# Substitutions in a nanobody against UniProt A3DCH1

The target was the protein with UniProt accession A3DCH1, possibly a single domain of it: NDLLYERTFDEGLCFPWHTCEDSGGKCDFAVVDVPGEPGNKAFRLTVIDKGQNKWSVQMRHRGITLEQGHTYTVRFTIWSDKSCRVYAKIGQMGEPYTEYWNNNWNPFNLTPGQKLTVEQNFTMNYPTDDTCEFTFHLGGELAAGTPYYVYLDDVSLYDP

The starting nanobody, numbered sequentially rather than by an antibody scheme: QLQLVESGGGLVQPGGSLRLSCEASGRTFSSYAMGWYRQAPGKQRELVAFISSGGSTNYADSVKGRFTISRDNAKNTVYLQMNSLRPEDTAIYYCAKDRGTPWGSEDYWGKGTPVTVSS

Structure prediction before any mutation:
Amino acid sequence: NDLLYERTFDEGLCFPWHTCEDSGGKCDFAVVDVPGEPGNKAFRLTVIDKGQNKWSVQMRHRGITLEQGHTYTVRFTIWSDKSCRVYAKIGQMGEPYTEYWNNNWNPFNLTPGQKLTVEQNFTMNYPTDDTCEFTFHLGGELAAGTPYYVYLDDVSLYDP
Amino acid sequence: QLQLVESGGGLVQPGGSLRLSCEASGRTFSSYAMGWYRQAPGKQRELVAFISSGGSTNYADSVKGRFTISRDNAKNTVYLQMNSLRPEDTAIYYCAKDRGTPWGSEDYWGKGTPVTVSS
């Protein structure tokens, strides 16, 4: 059972994925064809201004409930046309902003021309929480020289 | 301070149309992404339509093809054009600027504008 409403983007739809800008960050989005892969589409984030902070540019999916004691599989494919970093996390969208998964607090490095596929498990050891989001931070020190693109595809949050 | 005021709600028959407005005051809103949300009795508030600062939009499947979000930066106003309304669209509709910080700032919400779709 997958917790994400939109995972492949292949029909040109991206809701509820959306962007967030803060502290001078600027970005936009589109669903685009993946070159060389007929029928495959991806969510493309345009990073226009990195802003002051890592969270100044985000793409995110809200409306997630994590149930205590469940082990989830997080999977996504992500790439960029520039060398940049991305901080990915699943956690509360409001105070106290507890992060239930965040790759042990380590951003992922993206190398131009190279798709990165991530697949990890985590167990929800906290009480059941219906205030969660899956978000990617791309602002501040994470960013490359703007403007540039970051692509997300085949994103999943699976509860077996 | 940013202040948001929704208007345009009311009672309408199924199949009818309404245009909601969200007027911002206190600062220029052209630098912000904005959303329309709705909350029906006994349900959680849900995002219905989103417009980025650059004008890109997305919509919940339940309203796609029927609702259109747009903005007029000269008037500091975001609109939600709602066509082909159905009884399940009955809710209080809110516009909001969602702050992007993970440390929680109060989202700016209007007081809401009620929409009732009933024969």
């Amino acid at each position: 059972n997958d917790l994400l409403y939109e995972r492949t983007f292949d029909e040109g739809l991206c809701f509820p994925w959306h962007t967030c800008e803060d502290s001078g960050g600027k970005c936009d989005f589109a669903v685009v064809d993946v070159p060389g892969e007929p029928g495959n589409k991806a969510f493309r984030l345009t990073v226009i201004d990195k802003g002051q902070n890592k969270w100044s540019v985000q793409m995110r999916h809200r409306g997630i409930t994590l149930e205590q004691g469940h082990t989830y599989t997080v999977r996504f494919t992500i790439w960029s046309d520039k060398s940049c970093r991305v901080y990915a996390k699943i956690g509360q969208m409001g105070e106290p902003y507890t992060e239930y998964w965040n790759n042990n607090w380590n951003p992922f490095n993206l190398t131009p021309g190279q798709k990165l596929t991530v697949e990890q498990n985590f167990t929800m050891n906290y009480p059941t929480d219906d205030t969660c989001e899956f978000t990617f931070h791309l602002g501040g020190e994470l960013a490359a020289g703007t403007p540039y693109y970051v692509y997300l595809d085949d994103v999943s949050l699976y509860d077996p | 301070q940013l202040q948001l005021v929704e208007s345009g709600g009311g009672l309408v028959q199924p199949g009818g149309s309404l245009r909601l407005s969200c007027e911002a005051s206190g600062r220029t809103f052209s630098s912000y992404a904005m959303g329309w949300y709705r909350q029906a009795p006994g349900k959680q508030r849900e995002l219905v339509a989103f417009i980025s600062s650059g004008g890109s939009t997305n919509y919940a499947d339940s309203v796609k093809g029927r609702f259109t979000i747009s903005r007029d930066n000269a008037k500091n106003t975001v609109y939600l054009q709602m066509n082909s309304l159905r009884p399940e669209d009955t809710a209080i509709y809110y516009c909001a600027k969602d702050r992007g910080t993970p440390w929680g700032s109060e989202d700016y919400w209007g007081k809401g504008t009620p929409v009732t779709v009933s024969s």

All structures and changes in binding described here were predicted by computation, not measured.

## Candidate 1

R to F at position 27 in CDR1, with N to H at position 58 in CDR2, ranked just as poorly as the start. Neither sequence could be placed reliably on the target, so there were no contacts to compare. The starting nanobody remained the reference.

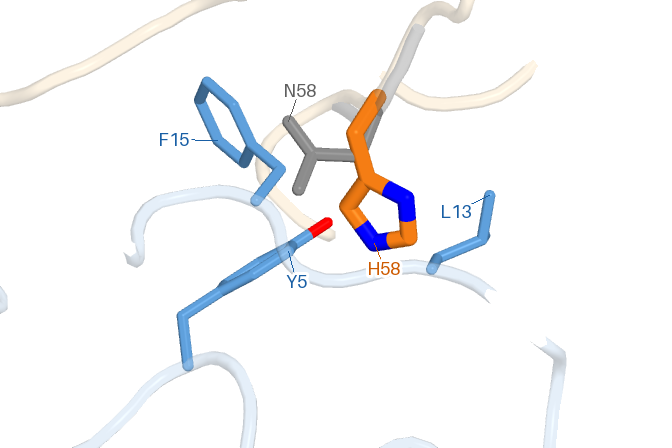
N to H at position 58 near target Y5, L13 and F15, with the old binder laid onto the new pose (old side chain gray, new one orange, target residues blue). Each close-up shows one of several predicted models, with close polar atoms joined by dashes; the description keeps to bonds found in a majority of the models.

## Candidate 2

Pairing R to F at position 27 with D to Y at framework position 61 was computed to be favorable. The binding mode was still uncertain, so contacts could not explain the gain, and Y61 was not tested alone. Both substitutions entered the reference.

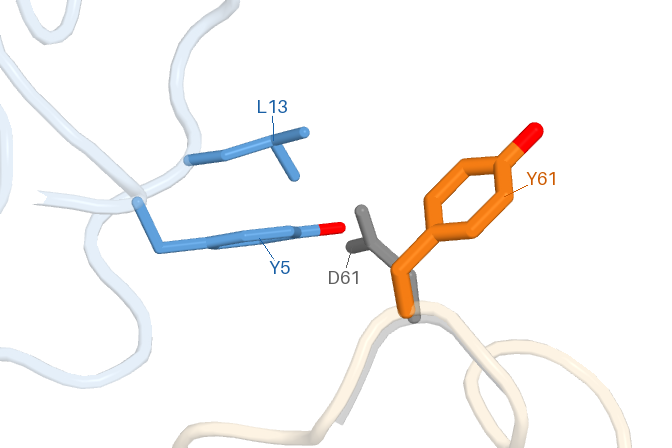
D to Y at position 61, beside target Y5 and L13.

## Candidate 3

Y to D at position 61, together with A to V at position 96 in CDR3, ranked worse. No trustworthy pose emerged to show whether restoring the charge or enlarging the base of CDR3 was responsible. Neither substitution was kept.

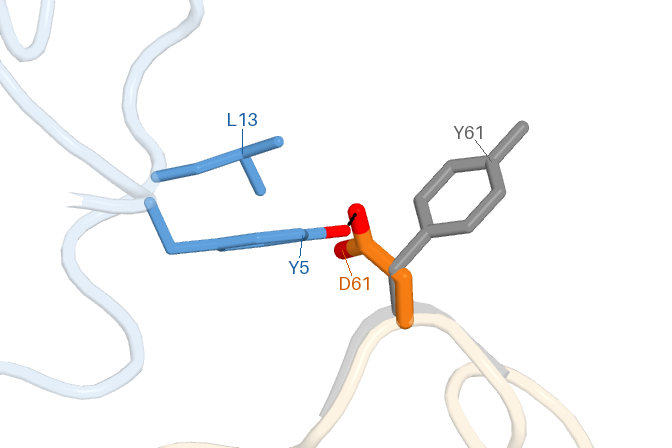
Y to D at position 61, with target Y5 and L13.

## Candidate 4

Y to D at position 61, this time with A to T at position 96, was predicted to be deleterious, and the reference stood. The pose remained unresolved. Candidates 3 and 4 shared both D61 and a beta-branched residue at 96, so either feature could have caused the loss.

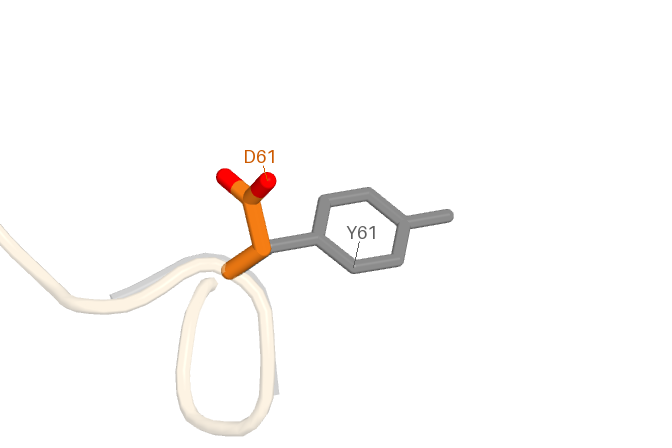
Y to D at position 61, with the old binder laid onto the new pose and no target residue near enough to draw.

## Candidate 5

A single substitution, S to D at position 31 in CDR1, was predicted to be beneficial. With serine the nanobody had no well-defined placement, whereas D31 formed a salt bridge with target K26, a strand residue. The opposite charges plausibly helped to settle an orientation. This became the reference.

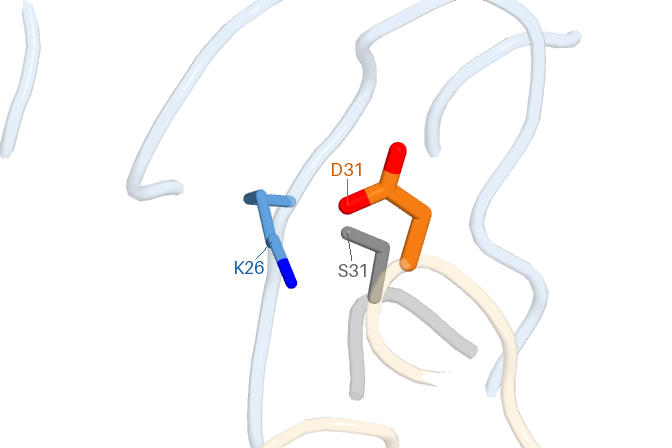
S to D at position 31, next to target K26.

## Candidate 6

D to S at position 31, Y to D at position 61 and T to H at position 101 in CDR3 together ranked far worse and were discarded. In the reference, D31 paired with target K26, Y61 grazed target F15, and T101 lay at the edge of target W55 and Y97. Afterwards there was no dependable pose. Losing the salt bridge probably contributed, though the other substitutions may have added to the cost.

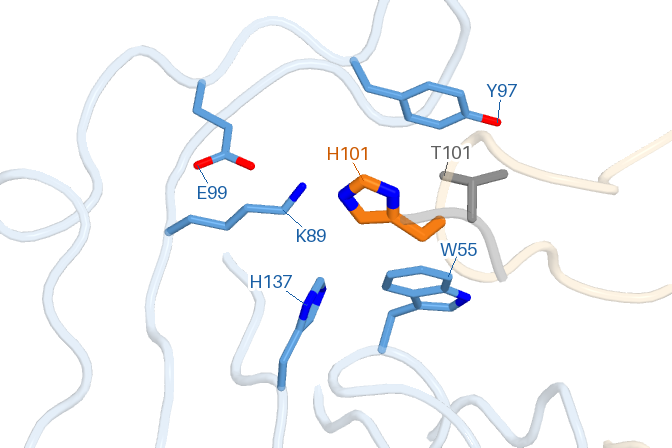
T to H at position 101, among target W55, K89, Y97, E99 and H137.

## Candidate 7

N to T at position 58, G to S at position 100 and S to T at position 105 were computed to be strongly favorable as a set, and all were carried forward.

In CDR2, N58 had rested against target C14, F15 and F29 and hydrogen-bonded to the backbone of F15 and W17. T58 kept only the F15 backbone bond and the F29 contact. In CDR3, G100 had merely brushed target C20, D22, W55 and Q58, whereas S100 hydrogen-bonded to the target loop residues D22 and S23. Position 105 traded hydrogen bonds with target R60 and R62 for packing against C20 and D22, a hydrogen bond to Q58 and a backbone hydrogen bond to Y97.

Elsewhere, binder S52 met target F29, S56 bonded to that residue's backbone, and T101 bonded to target Y97, while binder P102 left target W55. Small hydroxyl side chains seemed to suit this polar surface, offering hydrogen bonds with little bulk, but no single substitution could be credited.

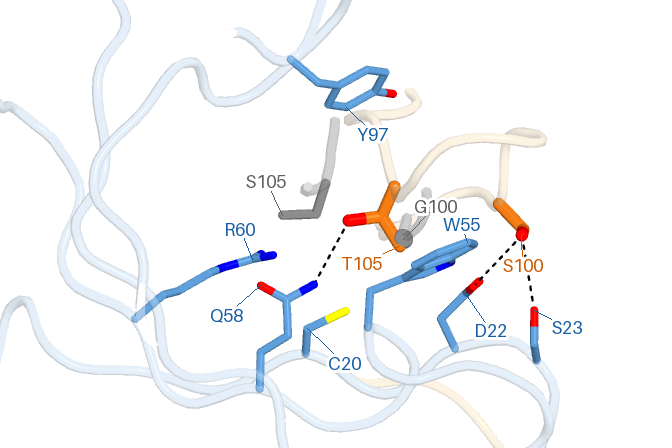
S to T at position 105 and G to S at position 100, with target C20, D22, S23, W55, Q58, R60 and Y97.

## Candidate 8

A to S at position 33 in CDR1, with Y to D at position 61, was predicted to be neutral. S33 turned alanine's marginal contact with target E21 into a hydrogen bond. D61 lay against target Y5 and hydrogen-bonded to it, where Y61 had lacked a steady partner. Polar groups must shed water to pair up, which may have cancelled the benefit. The reference was unchanged.

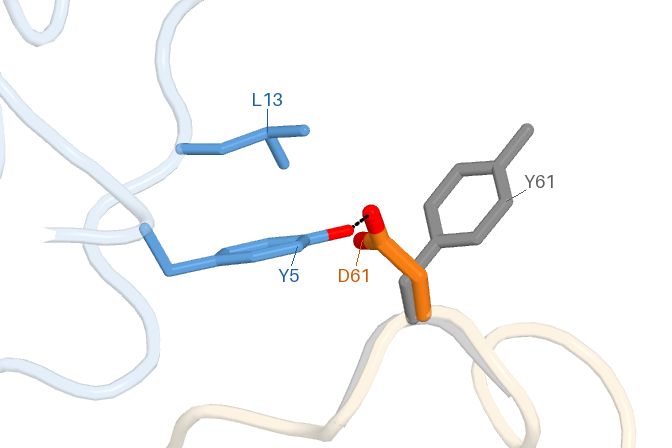
Y to D at position 61, shown with target Y5 and L13.

## Candidate 9

Combining F to T at position 50 in CDR2, S to N at position 100 and T to H at position 105 was computed to be strongly unfavorable. F50 had covered the target strand residues H18, T19 and F29, while S100 and T105 held the region around target D22. The candidate could no longer be positioned reliably and was dropped. Removing the aromatic ring, crowding CDR3 with larger side chains, or both could have done this.

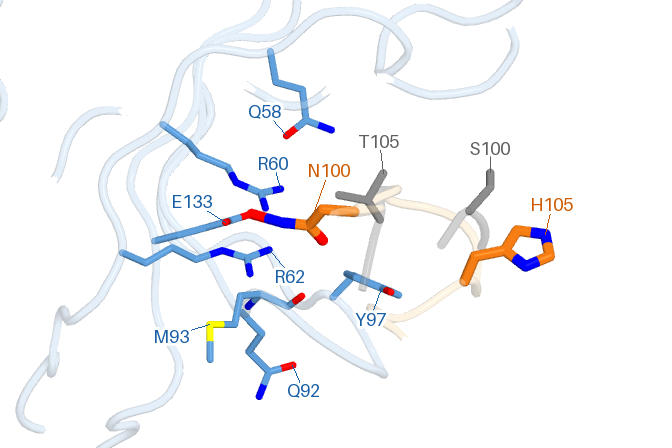
S to N at position 100 and T to H at position 105, with the old binder laid onto the new pose, near target Q58, R60, R62, Q92, M93, Y97 and E133.

## Candidate 10

A to S at position 33 and G to S at position 35, both in CDR1, ranked about level with the reference, which stayed. S33 again bonded to target E21, but S35, like the glycine, found no lasting contact. Binder Y61 gained contacts with target Y5 and the F15 backbone, while binder L47 and S52 lost target H18 and F29, respectively. These shifts may have offset one another.

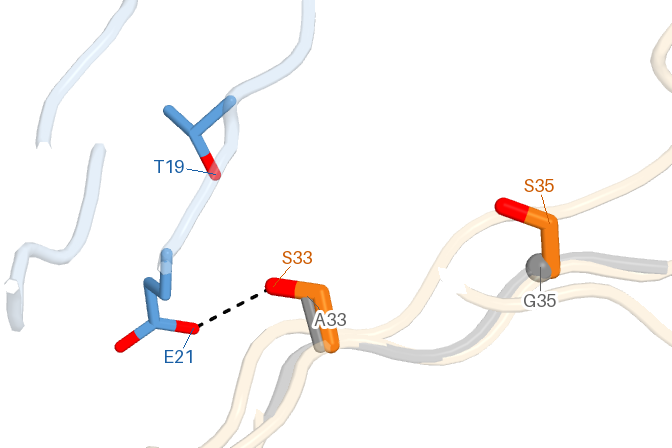
A to S at position 33 and G to S at position 35, near target T19 and E21.

## Candidate 11

A to S at position 33, G to Y at position 54 and D to E at position 107 were predicted to be neutral overall and were not adopted. S33 made a backbone hydrogen bond to target E21. In CDR2, G54 had only skimmed target D28, whereas Y54 spread over K26, C27, D28 and I48. In CDR3, E107 preserved aspartate's salt bridge to target R62 and added packing there. Binder S30 and S53 also bonded to target K26, and binder Y32 met target E21. The contacts did not explain why this broader interface brought no gain.

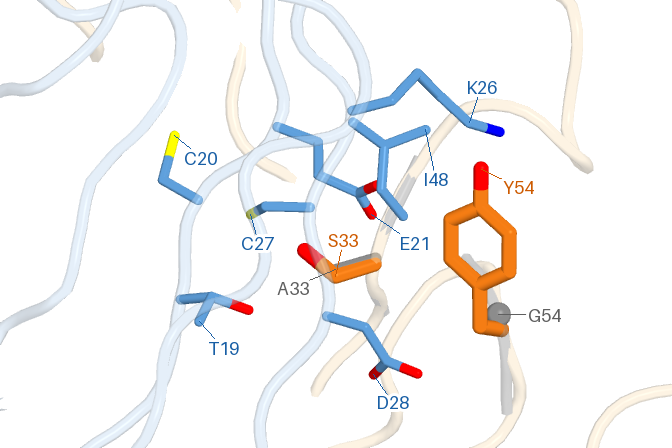
G to Y at position 54 and A to S at position 33, with target T19, C20, E21, K26, C27, D28 and I48.

## Candidate 12

With A to S at position 33, G to Y at position 35 and D to E at position 107, the nanobody ranked slightly better and became the reference. Unlike glycine, Y35 reached the target strands, lying against H18 and hydrogen-bonding to R60. S33 bonded to target E21, and E107 kept the salt bridge to target R62. In exchange, binder Q44, L47 and T105 lost their contacts with target D130, H18 and C20, respectively.

Since S33 and E107 had also appeared in the neutral candidate 11, the reach of Y35 was the likeliest source of the small gain, although it was not isolated.

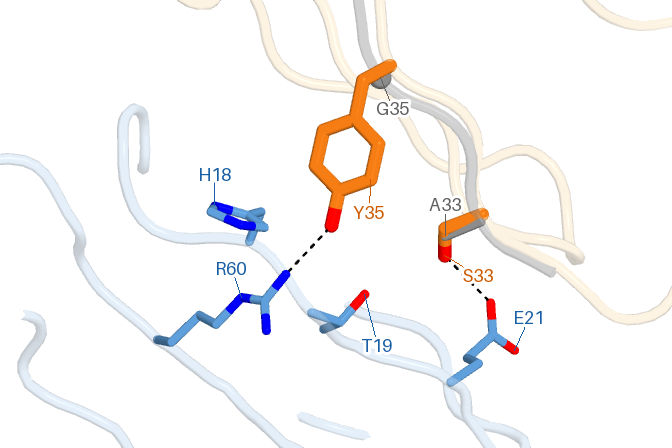
G to Y at position 35 and A to S at position 33, with target H18, T19, E21 and R60.

## Candidate 13

T to L at position 57, G to F at position 104 and T to Y at position 105 were jointly predicted to be highly deleterious, so none was kept. T57 had been in faint contact with target F29, and G104 with target W55 and Y97. T105 had sat against target D22 and made a backbone hydrogen bond to Y97. No credible pose survived. Adjacent new aromatic rings may have overfilled the space around CDR3, or the loop may have needed glycine's flexibility, but a cost from L57 could not be excluded.

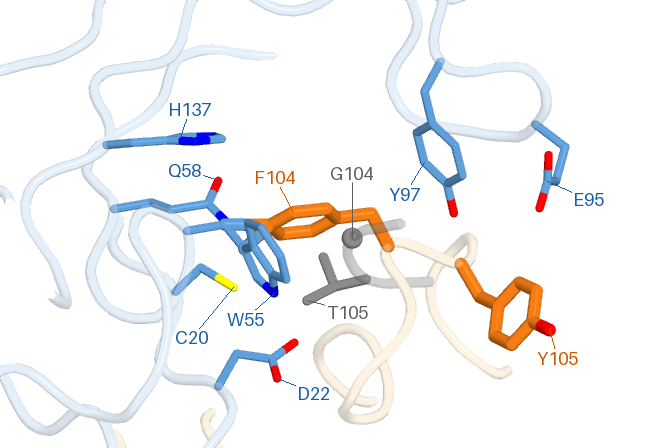
T to Y at position 105 and G to F at position 104, among target C20, D22, W55, Q58, E95, Y97 and H137.

## Candidate 14

Y to S at position 35, G to D at position 55 and Y to D at position 61 were computed to be slightly unfavorable, leaving the reference in place. S35 gave up tyrosine's contacts with target H18 and R60. In CDR2, G55 had been just within reach of target D28, while D55 found no stable partner, perhaps because like charges repelled. D61 again engaged target Y5, binder L47 recovered target H18, and T105 recovered target C20 and Q58, which may have softened the loss.

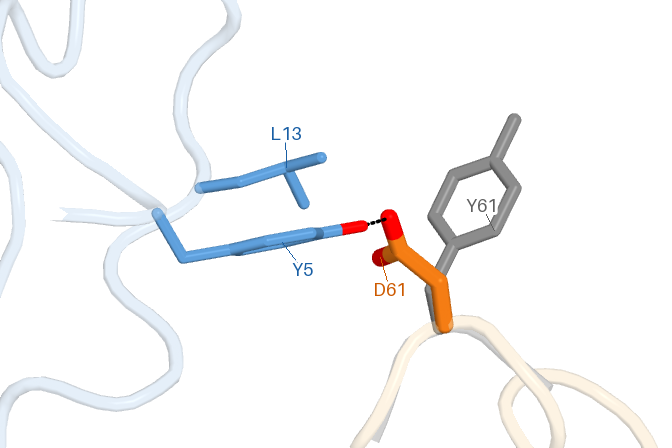
Y to D at position 61, alongside target Y5 and L13.

## Candidate 15

D to K at position 31 with T to M at position 58 left the ranking essentially unchanged, and the reference stayed. By this stage D31 no longer paired with target K26 and only brushed target E21, as did K31, which probably explained the tolerance for charge reversal. M58 exchanged threonine's hydrogen bond to the target F15 backbone for broader packing across C14, F15, P16, H18 and F29. Binder S53 and Y61 picked up target K26 and Y5, while binder S56 and S100 lost their bonds to the target F29 backbone and S23. The trade appeared roughly even.

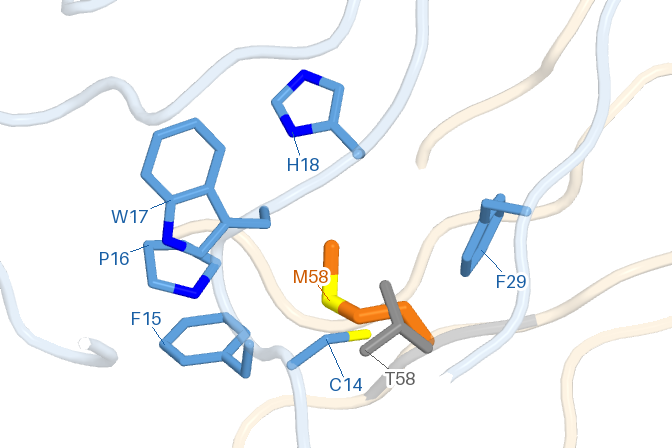
T to M at position 58, with target C14, F15, P16, W17, H18 and F29.

## Candidate 16

Y to S at position 35, G to S at position 54 and Y to D at position 61 were predicted to be neutral together and were not retained. S35 again lost target H18 and R60, S54 made closer contact with target D28 than glycine had, and D61 bonded to target Y5. Binder Q44, L47 and T105 regained target D130, H18 and C20, while S56 lost its bond to the target F29 backbone. Y35 thus looked replaceable in this setting, hinting that D55 had contributed to the dip in candidate 14.

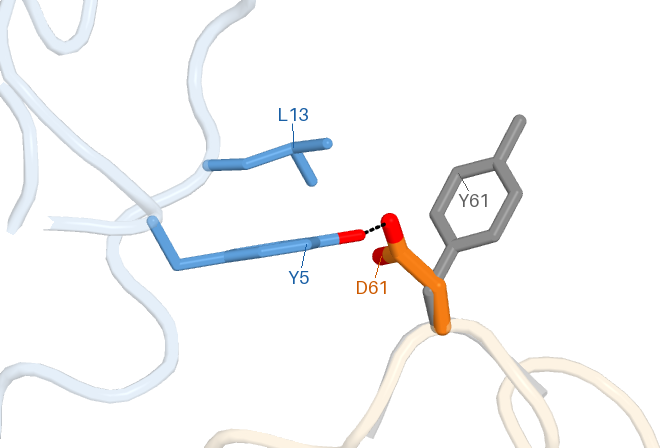
Y to D at position 61, near target Y5 and L13.

## The final design and what this target wants

Candidate 12 was the best overall, ranking far better than the start and having a confidently predicted interface: QLQLVESGGGLVQPGGSLRLSCEASGFTFSDYSMYWYRQAPGKQRELVAFISSGGSTTYAYSVKGRFTISRDNAKNTVYLQMNSLRPEDTAIYYCAKDRSTPWGTEEYWGKGTPVTVSS

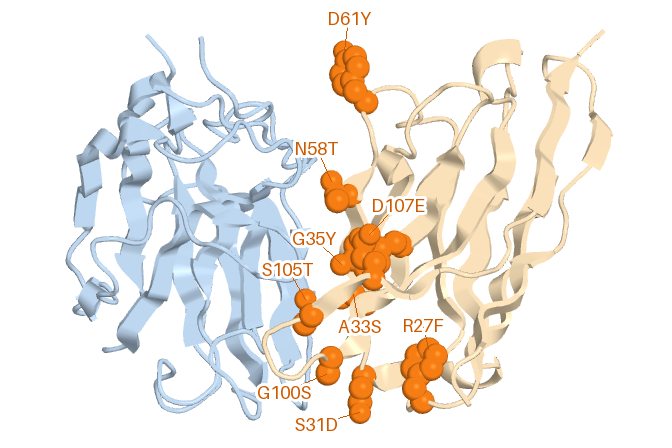
The whole final complex, with the target pale blue, the binder pale orange and side chains that differ from the start as orange spheres.

The predictions favor aromatic binder residues against the target strands: F50 over target H18, T19 and F29 and, less decisively, Y35 at target H18 and R60. Framework L47 and A60 cover target F15, and binder W103 meets target Y97. Acidic residues at binder positions 98 and 107 complement target R60 and R62.

Around these, the models favor small hydrogen-bonding side chains. Binder S33 and S53 face target E21, S52 and S56 face target D28, and T58 bonds to the target F15 backbone, although methionine was tolerated there. In CDR3, S100, T101 and T105 engage the target loops bearing D22, S23 and Y97.

The predictions argue against combinations that put larger residues at positions 100, 101, 104 or 105 or remove F50, with the caveat that none of these was tested alone. An acid at position 55, near target D28, is also suspect. Positions 31 and 61 appeared permissive in the later designs, and extra contacts from positions 54 or 61 came with no predicted gain in binding.